Client: A tryptophan sits in a helix at the site on this target, a SnoaL-like protein from Bacteroidota. The target sequence is: MQDHQVIEQTILHLFEGADERDWSKVENTMADVVLLDYTSMTGGEPLHLSPRQITASWASFLPGFDKTNHKISSFAITVDHDTSVVTYTGKADHFIDDRVWTVEGTYETTLVYTGGNWRINKLKFTLSGQSGDTDLPSKATERIQTRAHS

The starting binder is this nanobody, with both chains numbered sequentially: EVQLLESGGGLVQPGGSLRLSCAASGRITSAYAMGWFRQAPGKGREFVATIYPVLDLDYYGDSVKGRFTISRDNSKNTAYLQMNSLRAEDTAVYYCAARPSAWPPTSKDGYYDYWGQGTQVTVSS

In silico complex, binder last:
């Protein structure tokens, strides 16, 4: 079963779930093992992680912002049997009070059709740039730490 | 000042076990991701394990998976590394490390902000 609209929707659900802090929604877009490649930010090698490991990592960071908004655009979708490769552009705005920190880049996402659904098994991000208040990531982290202390 | 203090290293025979402890203090809270790295003589630092603050999920380097277990006790602000089935190649100085955020996930030592002084583990017959 091949469907460009379903594949696009699966990727949108990943980022919508993250912005909603709906970790079940995020995990439901993923295969049992995901090759996560954020090496453009971190260096090193891509990591093979479960959906739960990915959402645990995101949950340690994103809820420290009042609001986050991932704008995803410019989808280019290629489907070959039960696999798909998708490239797209992302812009993530992160808010604390009146301040914003923005991260922009491109994604390469691979999906497999399994168990009646398209599921993400690779997520590669290539950082293009940052703008706004670059102090906000540290502040968001501090806010999470304060909540955990209580 | 010292914010991470490792203990529990020592000499052990192959096949034996050790438990390392890392006591955190100061700004390092239970909301930090905590991990272990090791460095054998003449080698670079190798990732061993990390435990995330949310859901207490653990992640391991390939060389130790199935033999080592990371855990933590938030009431003591302490992380532990249980090392079982020890081998000669596990001989190293083991460093506790901490980072304030677990995103993005990484095994890269440059993303850990705080480091202990290390504790020696020697596996020898």
């Amino acid at each position: 079963m091949q469907d460009h609209q379903v594949i696009e929707q699966t990727i949108l659900h990943l980022f919508e779930g993250a912005d909603e802090r709906d970790w079940s929604k995020v995990e439901n877009t993923m295969a049992d093992v995901v090759l996560l490649d954020y090496t453009s930010m971190t260096g090193g090698e891509p990591l093979h992680l479960s959906p739960r490991q990915i959402t645990a990592s995101w949950a340690s960071f994103l809820p420290g912002f009042d609001k986050t908004n991932h704008k995803i655009s410019s989808f280019a979708i290629t489907v070959d049997h039960d696999t798909s490769v998708v490239t797209y552009t992302g812009k993530a705005d992160h808010f604390i009070d009146d301040r914003v920190w923005t991260v922009e880049g491109t994604y390469e996402t691979t999906l497999v059709y399994t168990g009646g659904n398209w599921r993400i098994n690779k997520l590669k991000f290539t950082l293009s740039g940052q703008s706004g208040d670059t102090d906000l990531p540290s502040k968001a982290t501090e806010r999470i730490q304060t909540r955990a202390h209580s | 000042e010292v914010q991470l203090l490792e203990s529990g290293g020592g000499l052990v025979q192959p096949g034996g076990s050790l438990r390392l402890s890392c006591a955190a203090s100061g700004r390092i809270t239970s909301a930090y991701a905590m991990g272990w790295f090791r460095q054998a003589p003449g080698k670079g630092r190798e990732f061993v394990a990390t435990i995330y603050p949310v859901l207490d999920l653990d992640y391991y380097g390939d060389s130790v998976k199935g033999r080592f277990t990371i855990s933590r006790d938030n009431s003591k602000n302490t992380a532990y590394l249980q090392m079982n089935s020890l081998r000669a190649e596990d001989t190293a100085v083991y460093y506790c490390a901490a980072r304030p955020s677990a995103w993005p996930p990484t095994s890269k030592d440059g993303y850990y902000d705080y480091w202990g002084q290390g504790t020696q583990v020697t596996v020898s017959s």

Consultant: That tryptophan is the target's W58, and W103 in the binder's CDR3 loop rests against it. Every structure and binding effect we discuss is a computational prediction, not a measurement.

Client: After P100→D + S101→L, does the nanobody bind more or less avidly?

Consultant: Less avidly, the prediction says. In CDR3, P100 lies against target T141 and makes a backbone hydrogen bond with Q145, while S101 only grazes the surface. The variant has no reliable placement, so I cannot separate the cost of the new charge from that of the added bulk.

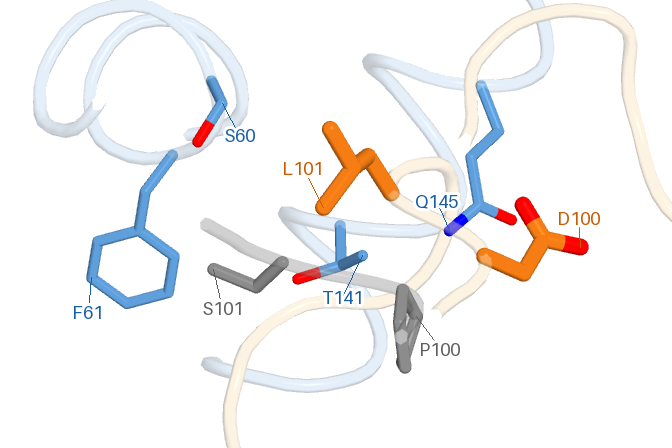
P100→D + S101→L near target S60, F61, T141 and Q145, with old side chains gray, new ones orange and target residues blue. In every panel, a dashed line is a polar contact in that particular model; the text counts only contacts that most of the models share.

Client: If we make T29→Q + Y111→I, do we lose affinity?

Consultant: Yes, predicted affinity falls. T29 in CDR1 hardly reaches target Q145, but Y111 in CDR3 meets target T42 and hydrogen-bonds to the M41 backbone. Isoleucine has no hydroxyl for that bond, which may matter, though the new pose is uncertain.

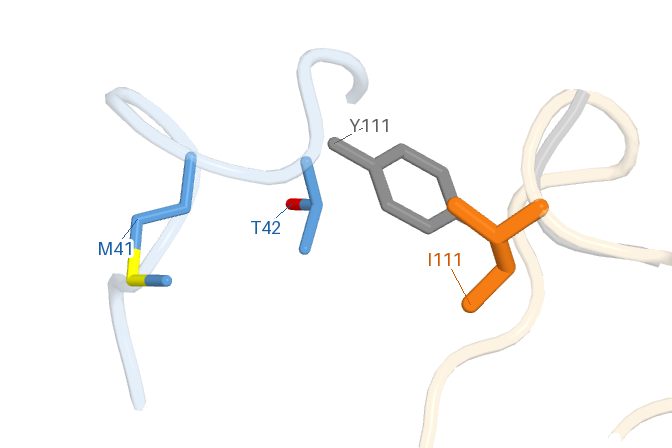
Y111→I, overlaid on the earlier pose beside target M41 and T42.

Client: Rank L55→N + Y59→R against the baseline, still the starting design: which binds more strongly?

Consultant: The baseline is predicted to. In CDR2, L55 touches target R52 and A56, and Y59 covers target L47 and L49. No clear pose emerges, but more polar replacements plausibly suit those nonpolar contacts less well.

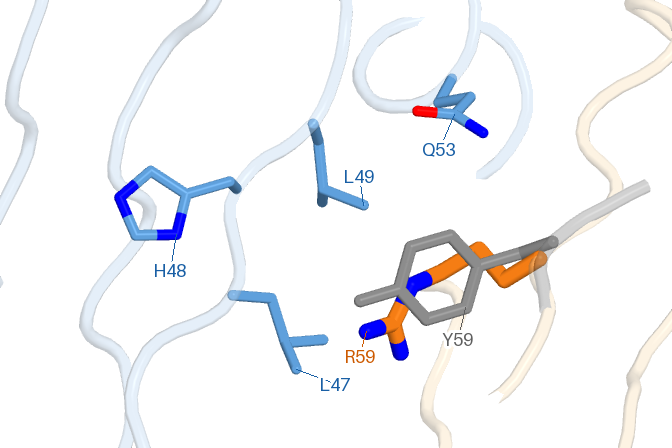
Y59→R, overlaid on the earlier pose near target L47 and L49.

Client: Does L55→I + P105→F + T106→S make binding more or less avid?

Consultant: Far more avid in the model, so this becomes the baseline. The binder shifts. I55 leaves target R52, lies against A56 and S57, and forms a backbone hydrogen bond with Q53. In CDR3, F105 keeps proline's contacts with target L36, L49 and S57, adding L47 and a backbone bond to T42. S106 hydrogen-bonds to the target's T42 backbone, where threonine merely touched that residue.

Elsewhere, binder Y59 gains a bond to the target's E45 backbone, while binder D58 loses its bond to Q53. The new bonding may explain the gain, but no single edit can take credit.

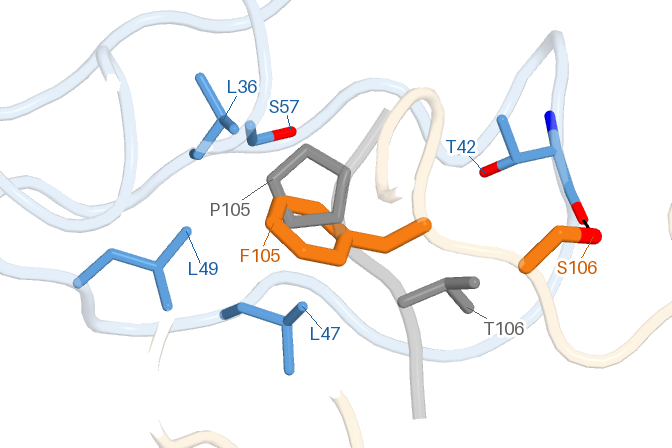
P105→F + T106→S among target L36, T42, L47, L49 and S57.

Client: Does Y32→F + W103→F + Y111→R cost us affinity?

Consultant: Yes, computed affinity drops sharply, with no dependable pose. Y32 in CDR1 touches target Q145, and Y111 is now marginal, but W103 nestles among target L36, Y38, S57, W58 and F61. A smaller ring probably fills that largely aromatic patch poorly, although the other edits may contribute.

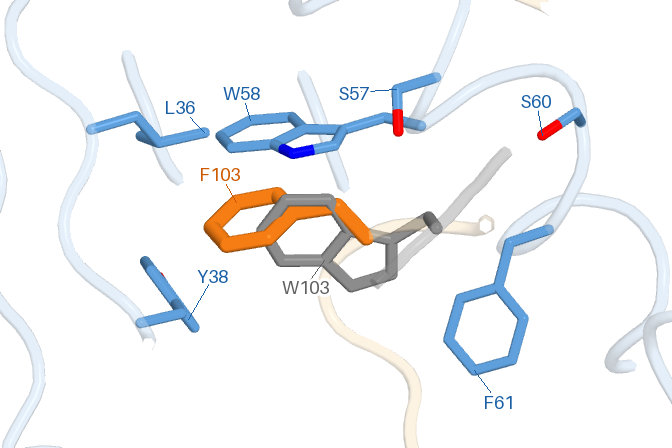
W103→F among target L36, Y38, W58 and F61.

Client: Which binds more strongly, L57→G + P100→R + S101→N or the baseline?

Consultant: The baseline, by a wide predicted margin. Glycine removes the CDR2 side chain that meets target L49, and arginine replaces the compact ring against target T141 and Q145. Both could also loosen their loops, but the variant cannot be placed well enough to tell.

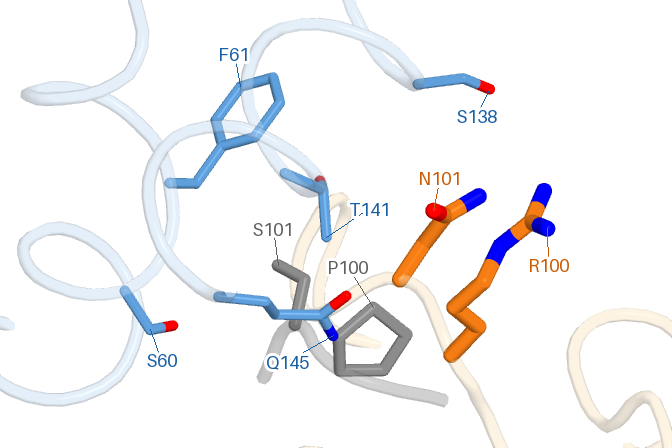
P100→R + S101→N near target S60, F61, T141 and Q145.

Client: After P100→R + S101→K + S106→G, is binding more or less avid?

Consultant: Much less avid, as modelled, and the pose is unresolved. Two long, positive side chains may crowd the space by target T141 and Q145. Glycine also lacks the hydroxyl that S106 offers the target's T42 backbone.

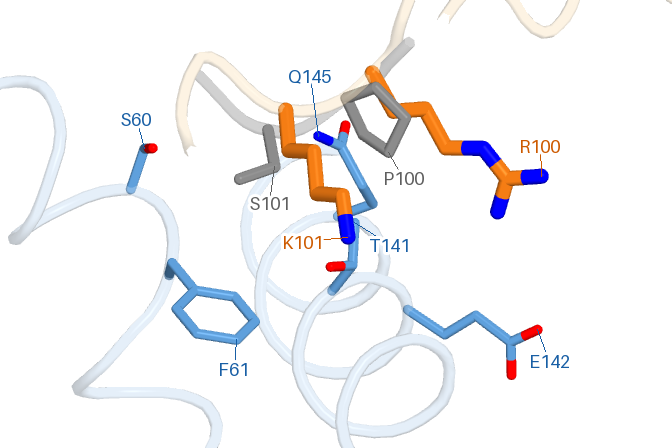
P100→R + S101→K near target S60, T141, E142 and Q145.

Client: If we make D56→Y + P100→S + Y111→L, do we lose affinity?

Consultant: Yes, a large loss is expected, without a trustworthy pose. Binder D56, in CDR2, and Y111 only brush the target, so suspicion falls on losing P100's fit against target T141 and Q145. That remains an inference, since proline is not replaced alone.

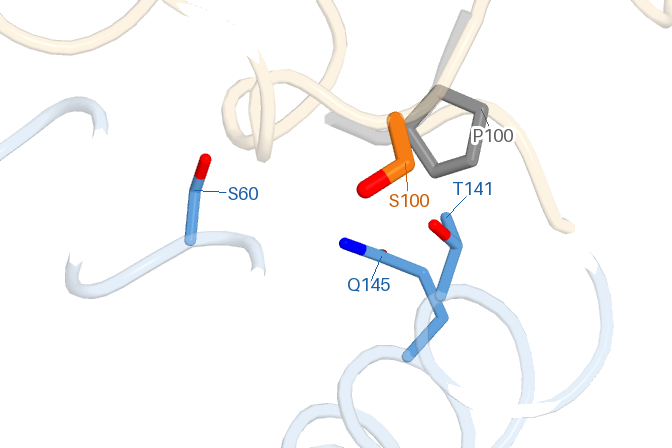
P100→S, overlaid on the earlier pose near target S60, T141 and Q145.

Client: How does S107→V + K108→R rank against the baseline?

Consultant: The variant is predicted to bind more strongly, and both CDR3 edits carry forward. Where serine skimmed the surface, V107 lies over target G43 and G44 and makes a backbone-to-backbone hydrogen bond with T42. R108 keeps lysine's contact with target T42 and adds a bond to the M41 backbone. Glycines leave the main chain accessible, which may be why this stretch rewards close packing and hydrogen bonds.

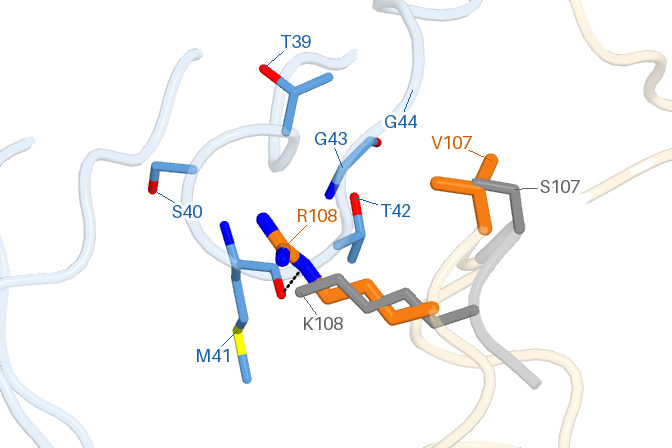
S107→V + K108→R along target M41, T42, G43 and G44.

Client: With R99→K + F105→P, does it bind more or less avidly?

Consultant: More avidly, by prediction, making this the baseline. Neither residue at CDR3 position 99 holds a steady contact. The restored P105 touches target L47 but gives up phenylalanine's contacts with L36 and L49, while binder W103 gains a backbone bond to target S60. Proline may favor a useful loop shape, but the contacts alone do not settle it.

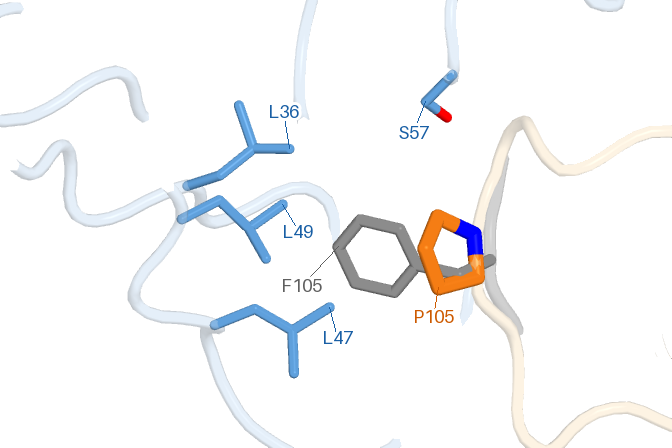
F105→P beside target L36, L47, L49 and S57.

Client: Do we give up affinity with A102→P + P105→G?

Consultant: Yes, a great deal in the model. A102 in CDR3 makes backbone hydrogen bonds with target S57 and S60. Proline, which has no amide hydrogen, loses both and touches F61 instead. G105 scarcely reaches target L47, and binder D56 and S101 lose their bonds to target Q53 and S60. Disrupted bonding along that helix is a likely cause.

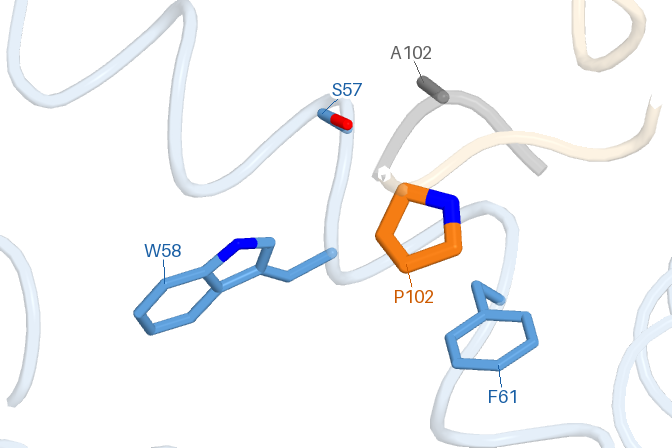
A102→P near target S57, W58 and F61, with the old binder overlaid on the new pose.

Client: Between I55→T + D56→N and the baseline, which is stronger?

Consultant: The baseline is computed to be far stronger. Both original residues make backbone bonds with target Q53, and I55 also presses against target Q53, A56 and S57. Smaller, polar threonine may support that arrangement poorly, though the variant finds no convincing pose.

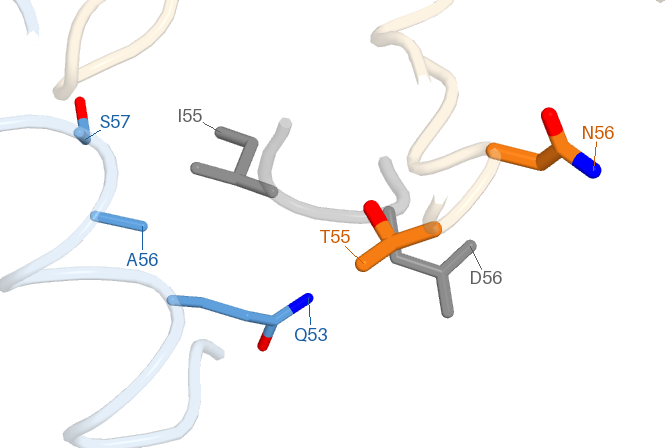
I55→T + D56→N, overlaid on the earlier pose beside target Q53, A56 and S57.

Client: Is binding more or less avid after Y32→I + S106→D?

Consultant: Far less avid, according to the prediction. I32 loses tyrosine's contact with target Q145. D106 still touches target T42 but no longer bonds to its backbone, perhaps because a carboxylate cannot donate a hydrogen bond as serine does. Backbone bonds to target Q53 and S60 also disappear.

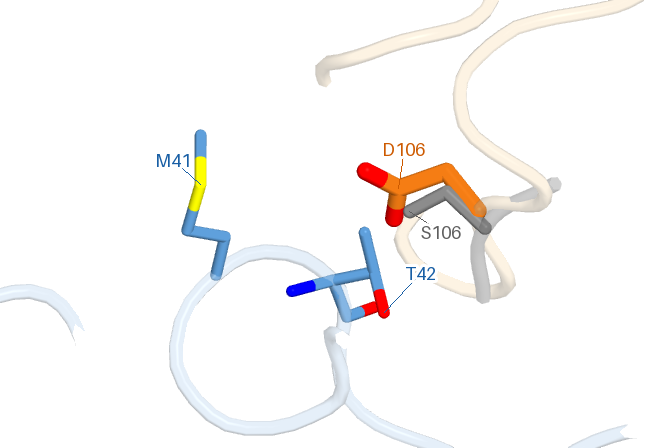
S106→D beside target M41 and T42.

Client: If we make S101→T + P105→T, does affinity suffer?

Consultant: Yes, modelled affinity falls steeply. S101 hydrogen-bonds to target S60, and P105 sits against target L47. Branching at 101 could crowd that bond, and losing proline could relax the loop, but there is no firm pose to check.

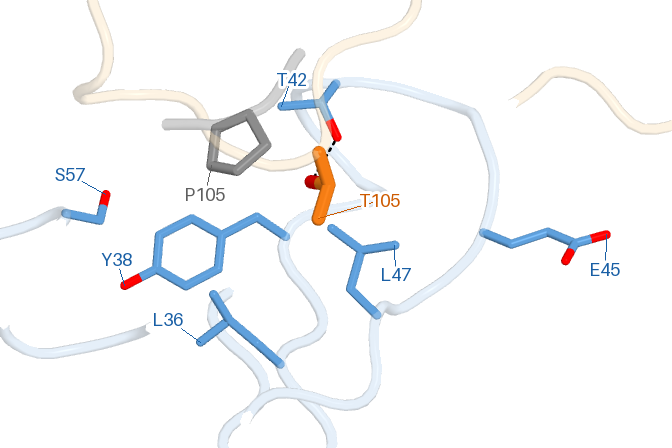
P105→T near target L36, Y38, T42 and L47.

Client: Rank S101→K + P104→D + R108→K against the baseline.

Consultant: The baseline is expected to bind much more strongly. The edits remove the serine bonded to target S60, put a charge where P104 meets target T42, and replace the arginine bonded to target M41. With the new pose undetermined, any of them could be responsible.

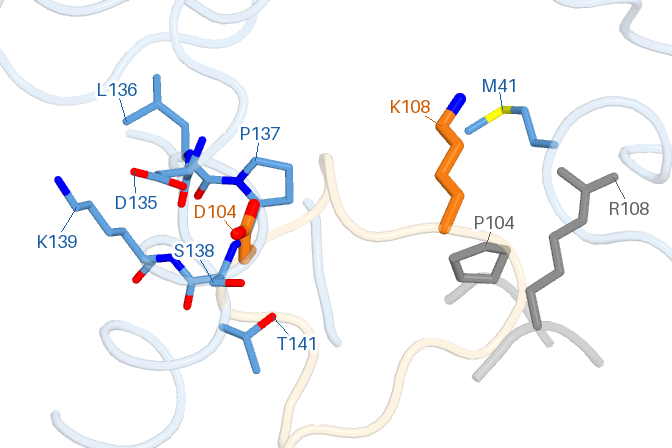
P104→D + R108→K, overlaid on the earlier pose with target M41, D135 and T141.

Client: After Y59→N + A102→I, is binding more or less avid?

Consultant: Much less avid, the model suggests. N59 loses tyrosine's contacts with target E45 and L47. I102 touches target S57 but lacks alanine's backbone bonds to S57 and S60, and the binder shifts. One side chain may be too short and the other too bulky.

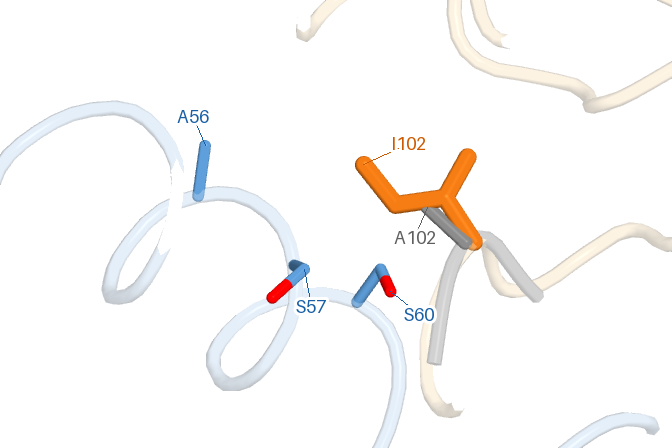
A102→I beside target A56, S57 and S60.

Client: Which design comes out best overall?

Consultant: The one carrying L55→I + R99→K + T106→S + S107→V + K108→R. It is predicted to bind far better than the start, with a confidently modelled interface. Its sequence is: EVQLLESGGGLVQPGGSLRLSCAASGRITSAYAMGWFRQAPGKGREFVATIYPVIDLDYYGDSVKGRFTISRDNSKNTAYLQMNSLRAEDTAVYYCAAKPSAWPPSVRDGYYDYWGQGTQVTVSS

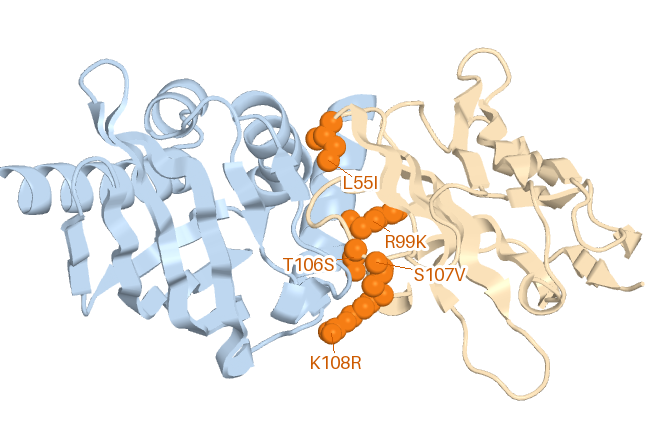
The final complex, with the target pale blue, the binder pale orange and side chains that differ from the start as orange spheres.

Client: So what does this target want from a binder?

Consultant: The predictions favor a large aromatic at binder position 103, against target Y38, W58 and F61, flanked by compact residues: prolines at 100, 104 and 105, with S101 and A102 hydrogen-bonding to the helix. Along target M41 to G44, they favor a small hydroxyl at 106, valine at 107 and arginine at 108, all bonding to the target's backbone. In the other loops, they favor nonpolar I55 and L57 and tyrosines at 32 and 59.

They disfavor variants that put charge at 100, 104 or 106, enlarge 101 or 102, or shrink 59 or 103. Because the edits come in groups, each single-position preference is an inference.